Reading an antibody interface with acylphosphatase

The starting design is an antibody Fv that sits against a bacterial acylphosphatase, using loops from both chains. All structures and binding outcomes here come from computation, and none has been measured.

Target: MAVSPVPTLHFHVVGLVQGVWFRGWTRETARALGLVGWVRNMPDGSVAGQAQAPNDSEQGASEQGDTEQGRAALERFRQELQAGPPSARVDLVDAGYIDIPECFDGFTIRY

Starting design: VH: QVQLVQSGAEVKKPGASVKVSCKASGYTFTDLSIHWVRQAPGQGLEWMGYIDPANGYTKYNEKFRGKATMTSDTSASTAYMELSSLRSDDTAVYYCARNSTRVLGFGYWGQGTTVTVSS VL: DIVMTQSPSTLSASVGDRVTITCKASQDIYKDLAWYQQKPGKAPKLLISDASTLLSGVPSRFSGSGSGTEFTLTISSLQPDDFATYFCQQLYDDTLTFGQGTKLEIK

Structure prediction before any mutation:
């Protein structure tokens, strides 16, 4: 298969976001939206990660791996990051889309 | 498909050092940290720390700071752990491990490297 | 660091028995807990993730439960292949602490 760039939401969350189950909440939120990717605590106290909507290759071949449903899920996830889990205080979400040539497998907490 | 293959067993004298390698394959090496886990004879598992090969960042269990040094070589897809100033109580099996991608936990482990420190 | 305490340290049991191993965390770790099986001379094998999710290929006689501070691993009908040492691990924070282990021995 030719490798196509995959739309990827890159996000960086600033606030009281470590030690409050932010990564666990992020993983559950992403999984509930059908997203794959990763989230990590950063040394400066922030949380960062990337998210993708997986291609639907199991129901048939498609030249277009990105769907309107996938984009809507990523935008919902972006909106959810503004809130975070109950114990967090989110001051800023810096997020945007990039294209990368690889697909993630599952949604992973990285260390 | 994912494999972690460690270097062979080592026998060392007290005061020496040892460097254990962990060669990764079957995934993009810089995507995920490599963790190191110690198991002394007849004892439990102890998490020692990890290295993030993308940028060289390390985090150590405080018990092993100054004893262990973790590095990586991205061109060789290999992580390393060096133990310095070896003592007989450093005798253990040392594992490298990687996180699973779909679930929490270490889904992939090296075969272990036995380090024996004897006078 | 988050301390993970397993009980019992050693358990003697017979084939066919139902066994339960407990793991307690020193603070709330939600469900960020994994269970491992280790046989002599082998690396640990991940059995259960997220406190209760069985990995592919793990026999259905294994189950996990719990959240917060108390977790259990249950083997409903012990088989000869199940005699091993079992470890829990918290994955809530970046220190990834293991419990001390429970050795399951044949009686």
């Amino acid at each position: 298969m030719a490798v196509s760039p995959v739309p990827t939401l890159h996000f960086h969350v600033v606030g009281l976001v470590q030690g409050v189950w932010f990564r666990g909440w992020t993983r559950e939120t992403a999984r509930a939206l059908g997203l794959v990717g990763w989230v990590r605590n950063m040394p400066d106290g922030s949380v960062a990660g990337q998210a993708q909507a997986p291609n639907d290759s199991e129901q048939g071949a498609s030249e277009q791996g990105d769907t309107e449903q996938g984009r809507a899920a990523l935008e919902r996830f972006r909106q959810e990051l503004q809130a975070g889990p109950p114990s967090a205080r989110v001051d800023l979400v810096d997020a945007g889309y990039i294209d990368i040539p690889e697909c993630f497998d599952g949604f992973t907490i990285r260390y | 498909q994912v494999q972690l293959v460690q270097s062979g067993a080592e026998v060392k004298k007290p005061g020496a050092s040892v460097k254990v390698s962990c060669k990764a394959s079957g995934y993009t090496f810089t995507d995920l940290s490599i963790h190191w886990v110690r198991q002394a004879p007849g004892q439990g598992l102890e998490w020692m720390g990890y290295i993030d090969p993308a940028n060289g960042y390390t985090k150590y269990n405080e018990k092993f700071r100054g004893k262990a040094t973790m590095t990586s070589d991205t061109s060789a897809s290999t992580a390393y752990m060096e133990l310095s100033s070896l003592r007989s109580d450093d005798t253990a099996v040392y594992y490298c491990a990687r996180n699973s991608t779909r679930v929490l936990g270490f889904g992939y482990w090296g075969q272990g490297t036995t380090v024996t420190v004897s006078s | 660091d988050i301390v993970m305490t397993q009980s019992p340290s050693t358990l003697s049991a017979s084939v066919g028995d139902r066994v339960t191993i407990t793991c307690k965390a020193s603070q709330d770790i939600y469900k960020d807990l994994a269970w491992y099986q280790q046989k002599p001379g082998k690396a640990p094998k991940l059995l259960i993730s997220d406190a209760s999710t069985l990995l592919s290929g793990v026999p259905s006689r294994f189950s996990g439960s719990g959240s917060g501070t108390e977790f259990t691993l249950t083997i409903s009908s012990l088989q000869p292949d199940d005699f091993a040492t079992y470890f829990c691990q918290q994955l809530y924070d970046d220190t990834l602490t293991f419990g001390q282990g429970t050795k399951l021995e044949i009686k």

Numbering is sequential along each chain. The heavy chain covers the target's C-terminal stretch, which ends at Tyr111, and reaches its Arg40 and Pro43. The light chain meets target Trp21 and a helix carrying Arg23, Arg27, Glu28 and Arg31. Each variant is made from the best design so far and compared with it.

What does heavy-chain Y57A/N99H do, given that Tyr57 in CDR-H2 rests on target Pro43 and Asn99 in CDR-H3 on target Tyr111?

Prediction: It is expected to hurt badly, and no reliable binding pose emerges. Alanine may give up useful packing, or histidine may fit poorly, but the effects cannot be separated.

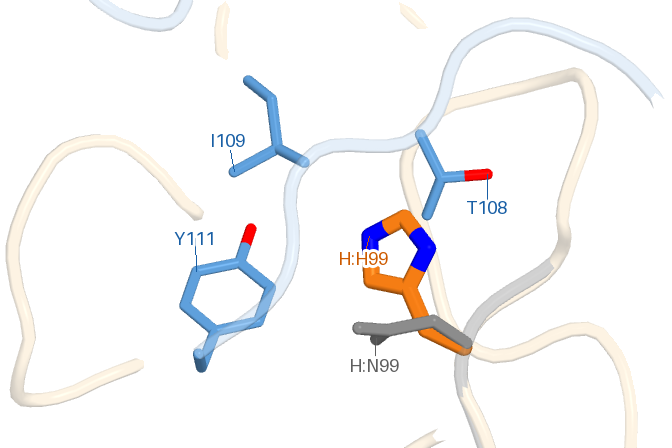
Heavy-chain N99H is overlaid on the earlier pose, with the old side chain gray, the new one orange, and target Thr108, Ile109 and Tyr111 blue. The close-ups each come from a single predicted structure, whose polar contacts are dashed; the text follows the consensus of the predictions, so the two can differ.

Heavy-chain Leu32 in CDR-H1 touches target Arg110, while heavy-chain Thr101 in CDR-H3 hydrogen-bonds to target Asp105 and Thr108. How does L32H/T101D fare?

Prediction: This pair is expected to hurt greatly, leaving the antibody's placement uncertain. Repulsion between the new aspartate and target Asp105 is plausible, though the histidine could also be responsible.

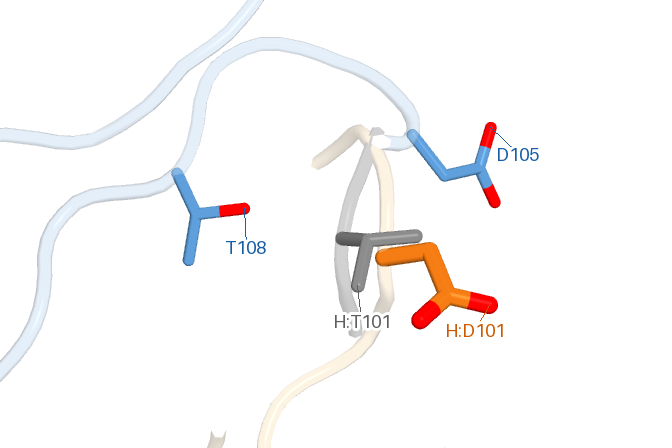
Heavy-chain T101D is overlaid on the earlier pose beside target Asp105 and Thr108.

Light-chain Asp94 in CDR-L3 forms a salt bridge with target Arg23. What follows from D94S?

Prediction: This swap alone is expected to hurt severely, with no dependable pose. Serine is polar but uncharged, which suggests that pairing a negative charge with that arginine matters.

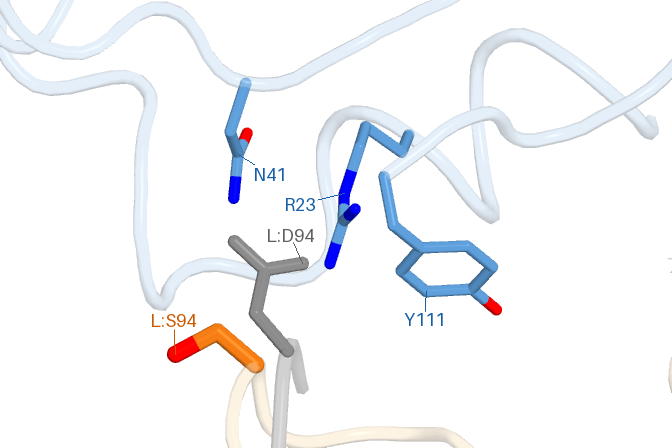
Light-chain D94S is overlaid on the earlier pose near target Arg23, Asn41 and Tyr111.

What about light-chain Y30M/L91I, where Tyr30 in CDR-L1 lies against target Trp21 and Leu91 in CDR-L3 only grazes target Tyr111?

Prediction: Together they are expected to hurt badly, and the complex cannot be modelled with confidence. Lost contact between aromatic rings is one possible cause, and isoleucine's different branching is another.

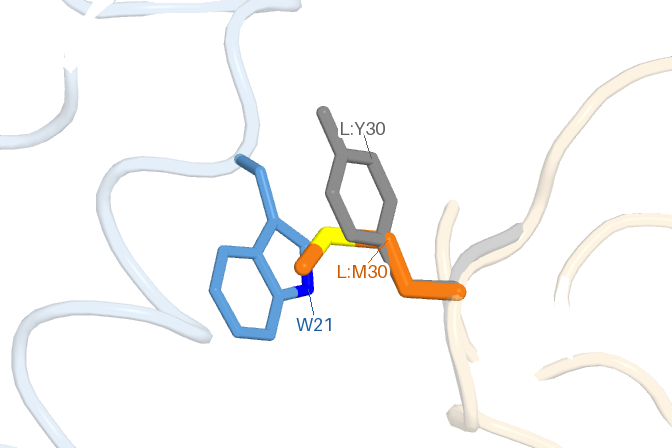
Light-chain Y30M is overlaid on the earlier pose next to target Trp21.

What happens with heavy-chain L32Y, which replaces the leucine lying against target Arg110?

Prediction: Tyrosine is expected to hurt a great deal, and no convincing pose results. An aromatic ring can stack on arginine, but this position may lack room for one, which would also fit the earlier histidine variant.

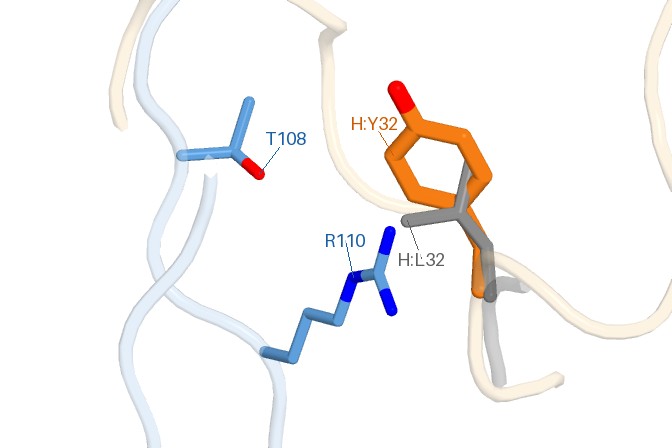
Heavy-chain L32Y is shown with target Thr108 and Arg110.

Heavy-chain Asn99 sits against target Tyr111. How does N99E compare?

Prediction: The swap is expected to help greatly, and this variant becomes the best design so far. The glutamate touches target Arg110 and Tyr111 and hydrogen-bonds to the latter's backbone. Its longer reach and negative charge probably suit this spot beside an arginine.

Nearby, the backbones of heavy-chain Val103 and Leu104 gain hydrogen bonds to target Thr108, and light-chain Asp32 gains a salt bridge to target Arg27. Some contacts go, including the salt bridge from heavy-chain Arg102 to target Asp105.

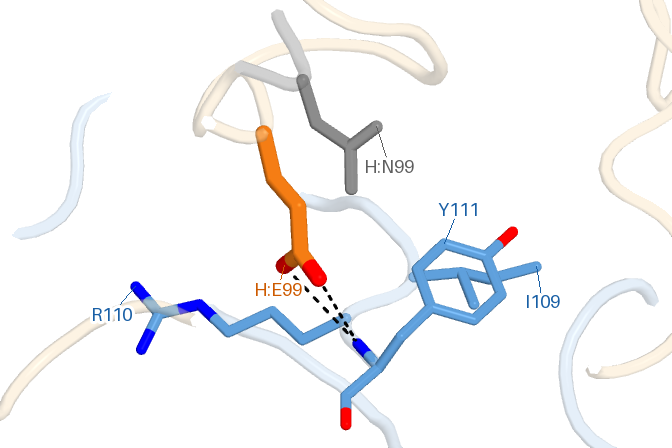
Heavy-chain N99E appears with target Ile109, Arg110 and Tyr111.

Heavy-chain Leu104 in CDR-H3 touches target Ile109 and bonds through its backbone to target Thr108. Light-chain Lys31 in CDR-L1 forms a salt bridge with target Glu28. What comes of heavy-chain L104V/light-chain K31F?

Prediction: The pair is expected to help, and both swaps are carried forward. Valine nestles against target Thr108 and Ile109, and phenylalanine against target Trp21 and Glu28. The added packing may outweigh both the lost salt bridge and a new close approach of light-chain Asp50 to the like-charged target Glu28. Neither swap can be credited alone.

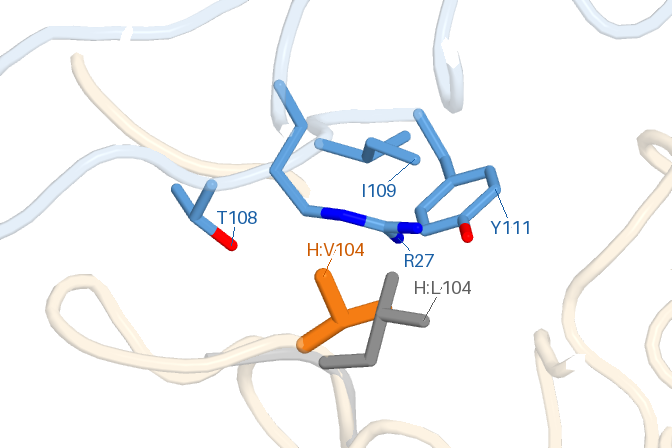
Heavy-chain L104V is shown among target Arg27, Thr108, Ile109 and Tyr111.

Heavy-chain Glu99 contacts target Arg110 and Tyr111, hydrogen-bonding to the latter's backbone. What does E99L do?

Prediction: Leucine is expected to hurt. It touches both residues, but its side chain cannot hydrogen-bond, and heavy-chain Ser33 and His35 also lose their contacts with target Tyr111. Filling the space is apparently only part of glutamate's contribution.

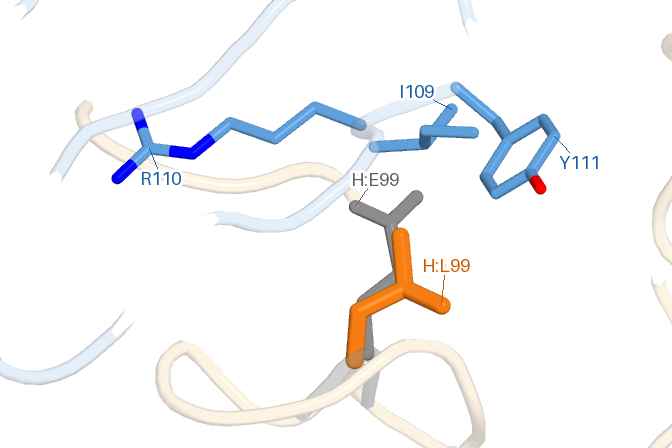
Heavy-chain E99L appears beside target Ile109, Arg110 and Tyr111.

How does heavy-chain V104L/light-chain F31R fare, replacing the valine on target Thr108 and Ile109 and the phenylalanine on target Trp21 and Glu28?

Prediction: This variant is expected to hurt. Leucine resumes its earlier contacts, but arginine finds no lasting partner. Light-chain Asp50 loses its salt bridge to target Arg27, and light-chain Tyr92 a hydrogen bond to the backbone of target Gly19. Packing may serve light-chain position 31 better than positive charge, though that swap is not isolated.

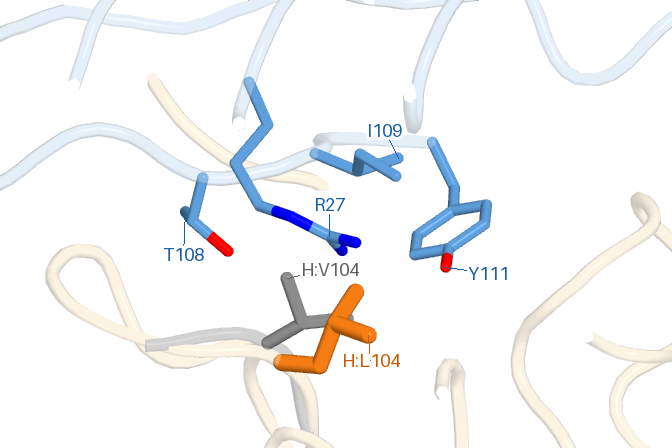
Heavy-chain V104L is drawn with target Arg27, Thr108, Ile109 and Tyr111.

In CDR-H2, heavy-chain Tyr50 leans on target Tyr111 and heavy-chain Tyr57 on target Pro43. What is the effect of Y50E/Y57W?

Prediction: It is expected to make little difference, and neither swap is kept. Each new side chain retains its predecessor's partner. Target Tyr111 gains contact with heavy-chain Val104 but loses heavy-chain Ser33 and His35, so the changes may offset one another.

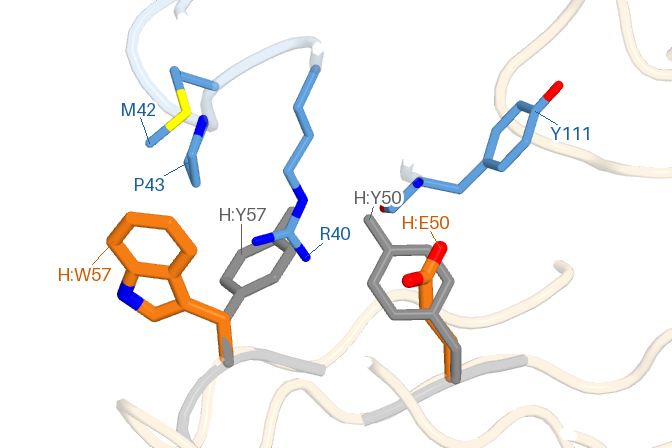
Heavy-chain Y50E/Y57W is shown with target Arg40, Met42, Pro43 and Tyr111.

What about light-chain F31K/L96Y, where Phe31 covers target Trp21 and Glu28, and Leu96 in CDR-L3 meets target Tyr111?

Prediction: These swaps are expected to hurt severely, yielding no trustworthy pose. Earlier designs accommodate the lysine, so suspicion falls on the larger tyrosine crowding the target's last residue.

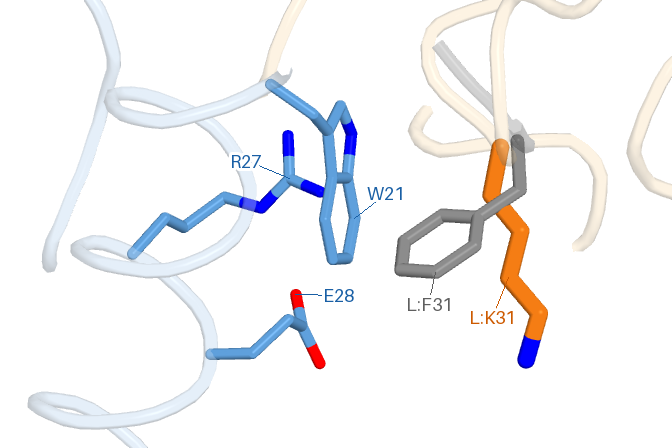
Light-chain F31K is overlaid on the earlier pose near target Trp21, Arg27 and Glu28.

Heavy-chain Asp31 in CDR-H1 lies near the like-charged target Glu102, and its backbone hydrogen-bonds to target Arg110. What does D31E bring?

Prediction: Essentially no change is expected, and aspartate stays. Glutamate keeps both the backbone bond and the charge mismatch, which probably explains the tie.

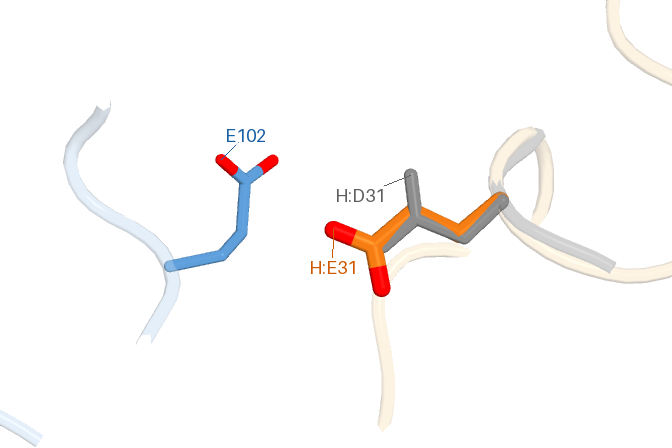
Heavy-chain D31E appears next to target Glu102.

Heavy-chain Thr101 hydrogen-bonds to target Asp105. Light-chain Asp50 in CDR-L2 forms salt bridges with target Arg27 and Arg31 while lying near target Glu28. What follows from heavy-chain T101V/light-chain D50T?

Prediction: The pair is expected to hurt greatly, and the pose becomes uncertain. Valine lacks threonine's hydroxyl, and threonine lacks aspartate's charge. Either loss could outweigh any relief from repulsion by target Glu28.

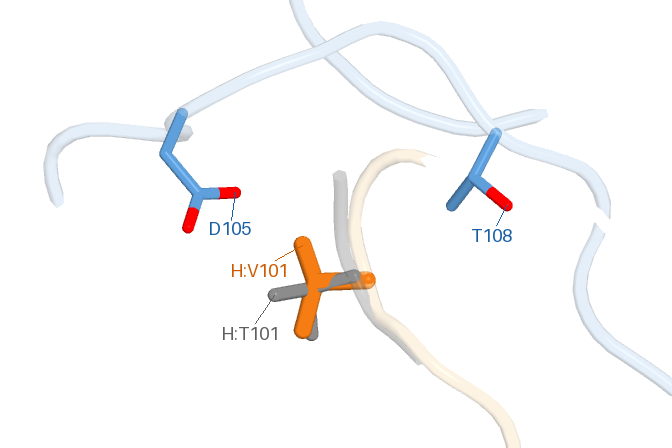
Heavy-chain T101V is overlaid on the earlier pose beside target Asp105 and Thr108.

Heavy-chain Thr101 bonds to target Asp105, and its CDR-H3 neighbor Arg102 rests against the same residue. How does T101D/R102E compare?

Prediction: It is expected to hurt badly, with no reliable placement on the target. Two new negative charges beside target Asp105 probably repel it, consistent with the earlier variant containing T101D.

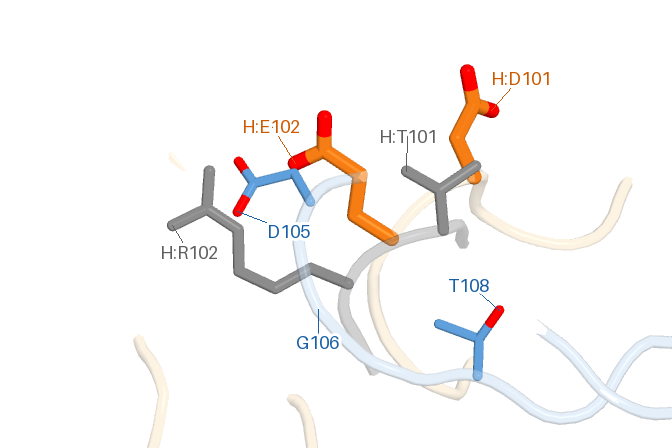
Heavy-chain T101D/R102E is shown with target Asp105, Gly106 and Thr108.

What happens with heavy-chain D31W/V104D, which replaces the aspartate near target Glu102 and Arg110 along with the valine against target Thr108 and Ile109?

Prediction: The combination is expected to help and becomes the best design so far. Tryptophan lies against target Pro101 and Glu102 and keeps the backbone bond to target Arg110. The new aspartate forms a salt bridge with target Arg27, touches target Thr108 and hydrogen-bonds to the backbone of target Ile109. A few contacts disappear, including the bond from heavy-chain Val103 to target Thr108. Relieved repulsion, added packing and the new charge pair may all contribute, in unknown shares.

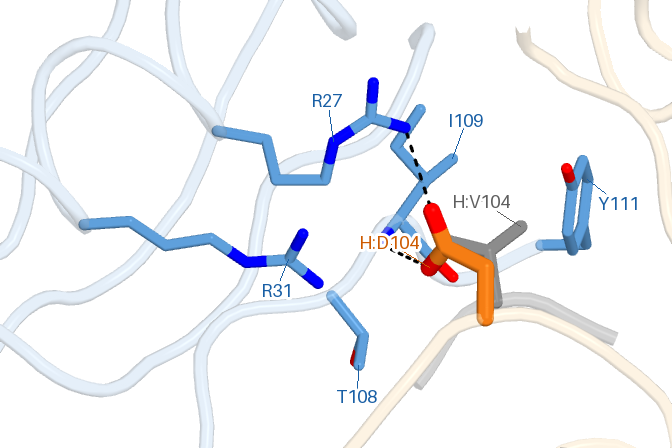
Heavy-chain V104D appears among target Arg27, Arg31, Thr108, Ile109 and Tyr111.

Heavy-chain Asp104 now engages target Arg27, Thr108 and Ile109, while light-chain Leu96 touches target Tyr111. What does heavy-chain D104P/light-chain L96H do?

Prediction: This variant is expected to hurt severely, and no credible pose is found. Proline removes the charge and may distort the loop, while histidine may suit the leucine's site poorly. Either could be the cause.

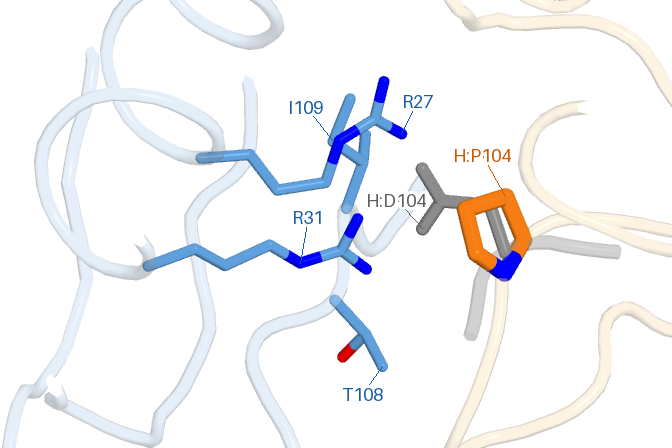
Heavy-chain D104P is drawn with target Arg27, Arg31, Thr108 and Ile109.

Heavy-chain Ser33 in CDR-H1 hydrogen-bonds to the backbone of target Tyr111, and light-chain Phe31 lies on target Trp21 and Glu28. What comes of heavy-chain S33W/light-chain F31M?

Prediction: These swaps are expected to hurt. Methionine keeps phenylalanine's partners, and tryptophan touches target Arg40, Arg110 and Tyr111 but gives up serine's bond. Although heavy-chain Tyr50 gains hydrogen bonds, heavy-chain Trp31 and Leu32 lose contacts with target Arg110, as heavy-chain His35 does with target Tyr111. The bulky ring may displace its neighbors, though methionine could share the blame.

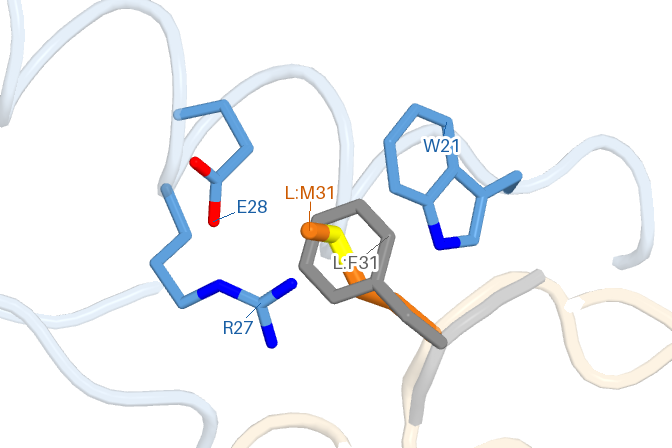
Light-chain F31M is shown beside target Trp21, Arg27 and Glu28.

The best design overall differs from the start by heavy-chain D31W/N99E/L104D and light-chain K31F, and it is predicted to bind far better.

Final design: VH: QVQLVQSGAEVKKPGASVKVSCKASGYTFTWLSIHWVRQAPGQGLEWMGYIDPANGYTKYNEKFRGKATMTSDTSASTAYMELSSLRSDDTAVYYCARESTRVDGFGYWGQGTTVTVSS VL: DIVMTQSPSTLSASVGDRVTITCKASQDIYFDLAWYQQKPGKAPKLLISDASTLLSGVPSRFSGSGSGTEFTLTISSLQPDDFATYFCQQLYDDTLTFGQGTKLEIK

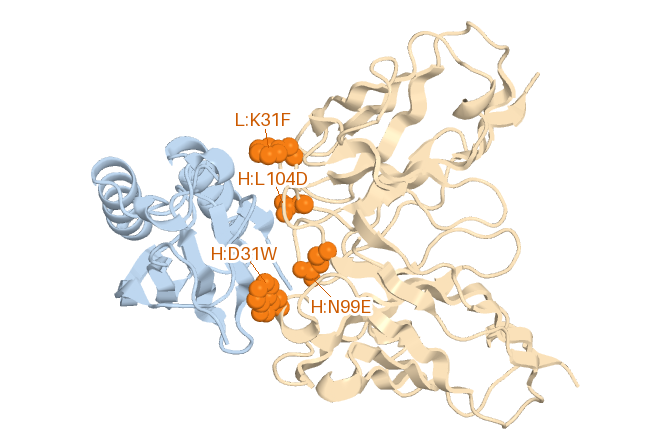
The whole final complex shows the target in pale blue and the antibody in pale orange, with the side chains that differ from the start as orange spheres.

Against this target, the predictions favor acidic side chains near its arginines. Single swaps support heavy-chain Glu99 beside target Arg110 and Tyr111, and light-chain Asp94 opposite target Arg23. Paired swaps also point to heavy-chain Asp104 and light-chain Asp50 around target Arg27. Aromatic rings appear suitable at light-chain positions 30 and 31, against target Trp21, and at heavy-chain position 31, against target Pro101 and Glu102, although none is isolated.

The predictions also favor modest side chains around the target's last two residues, namely heavy-chain Leu32 and Ser33 and light-chain Leu96, and an uncharged hydrogen-bond donor at heavy-chain position 101. They argue against rings at those three snug sites, negative charge beside target Asp105, proline at heavy-chain position 104, and removing the acids that face the target's arginine-rich helix.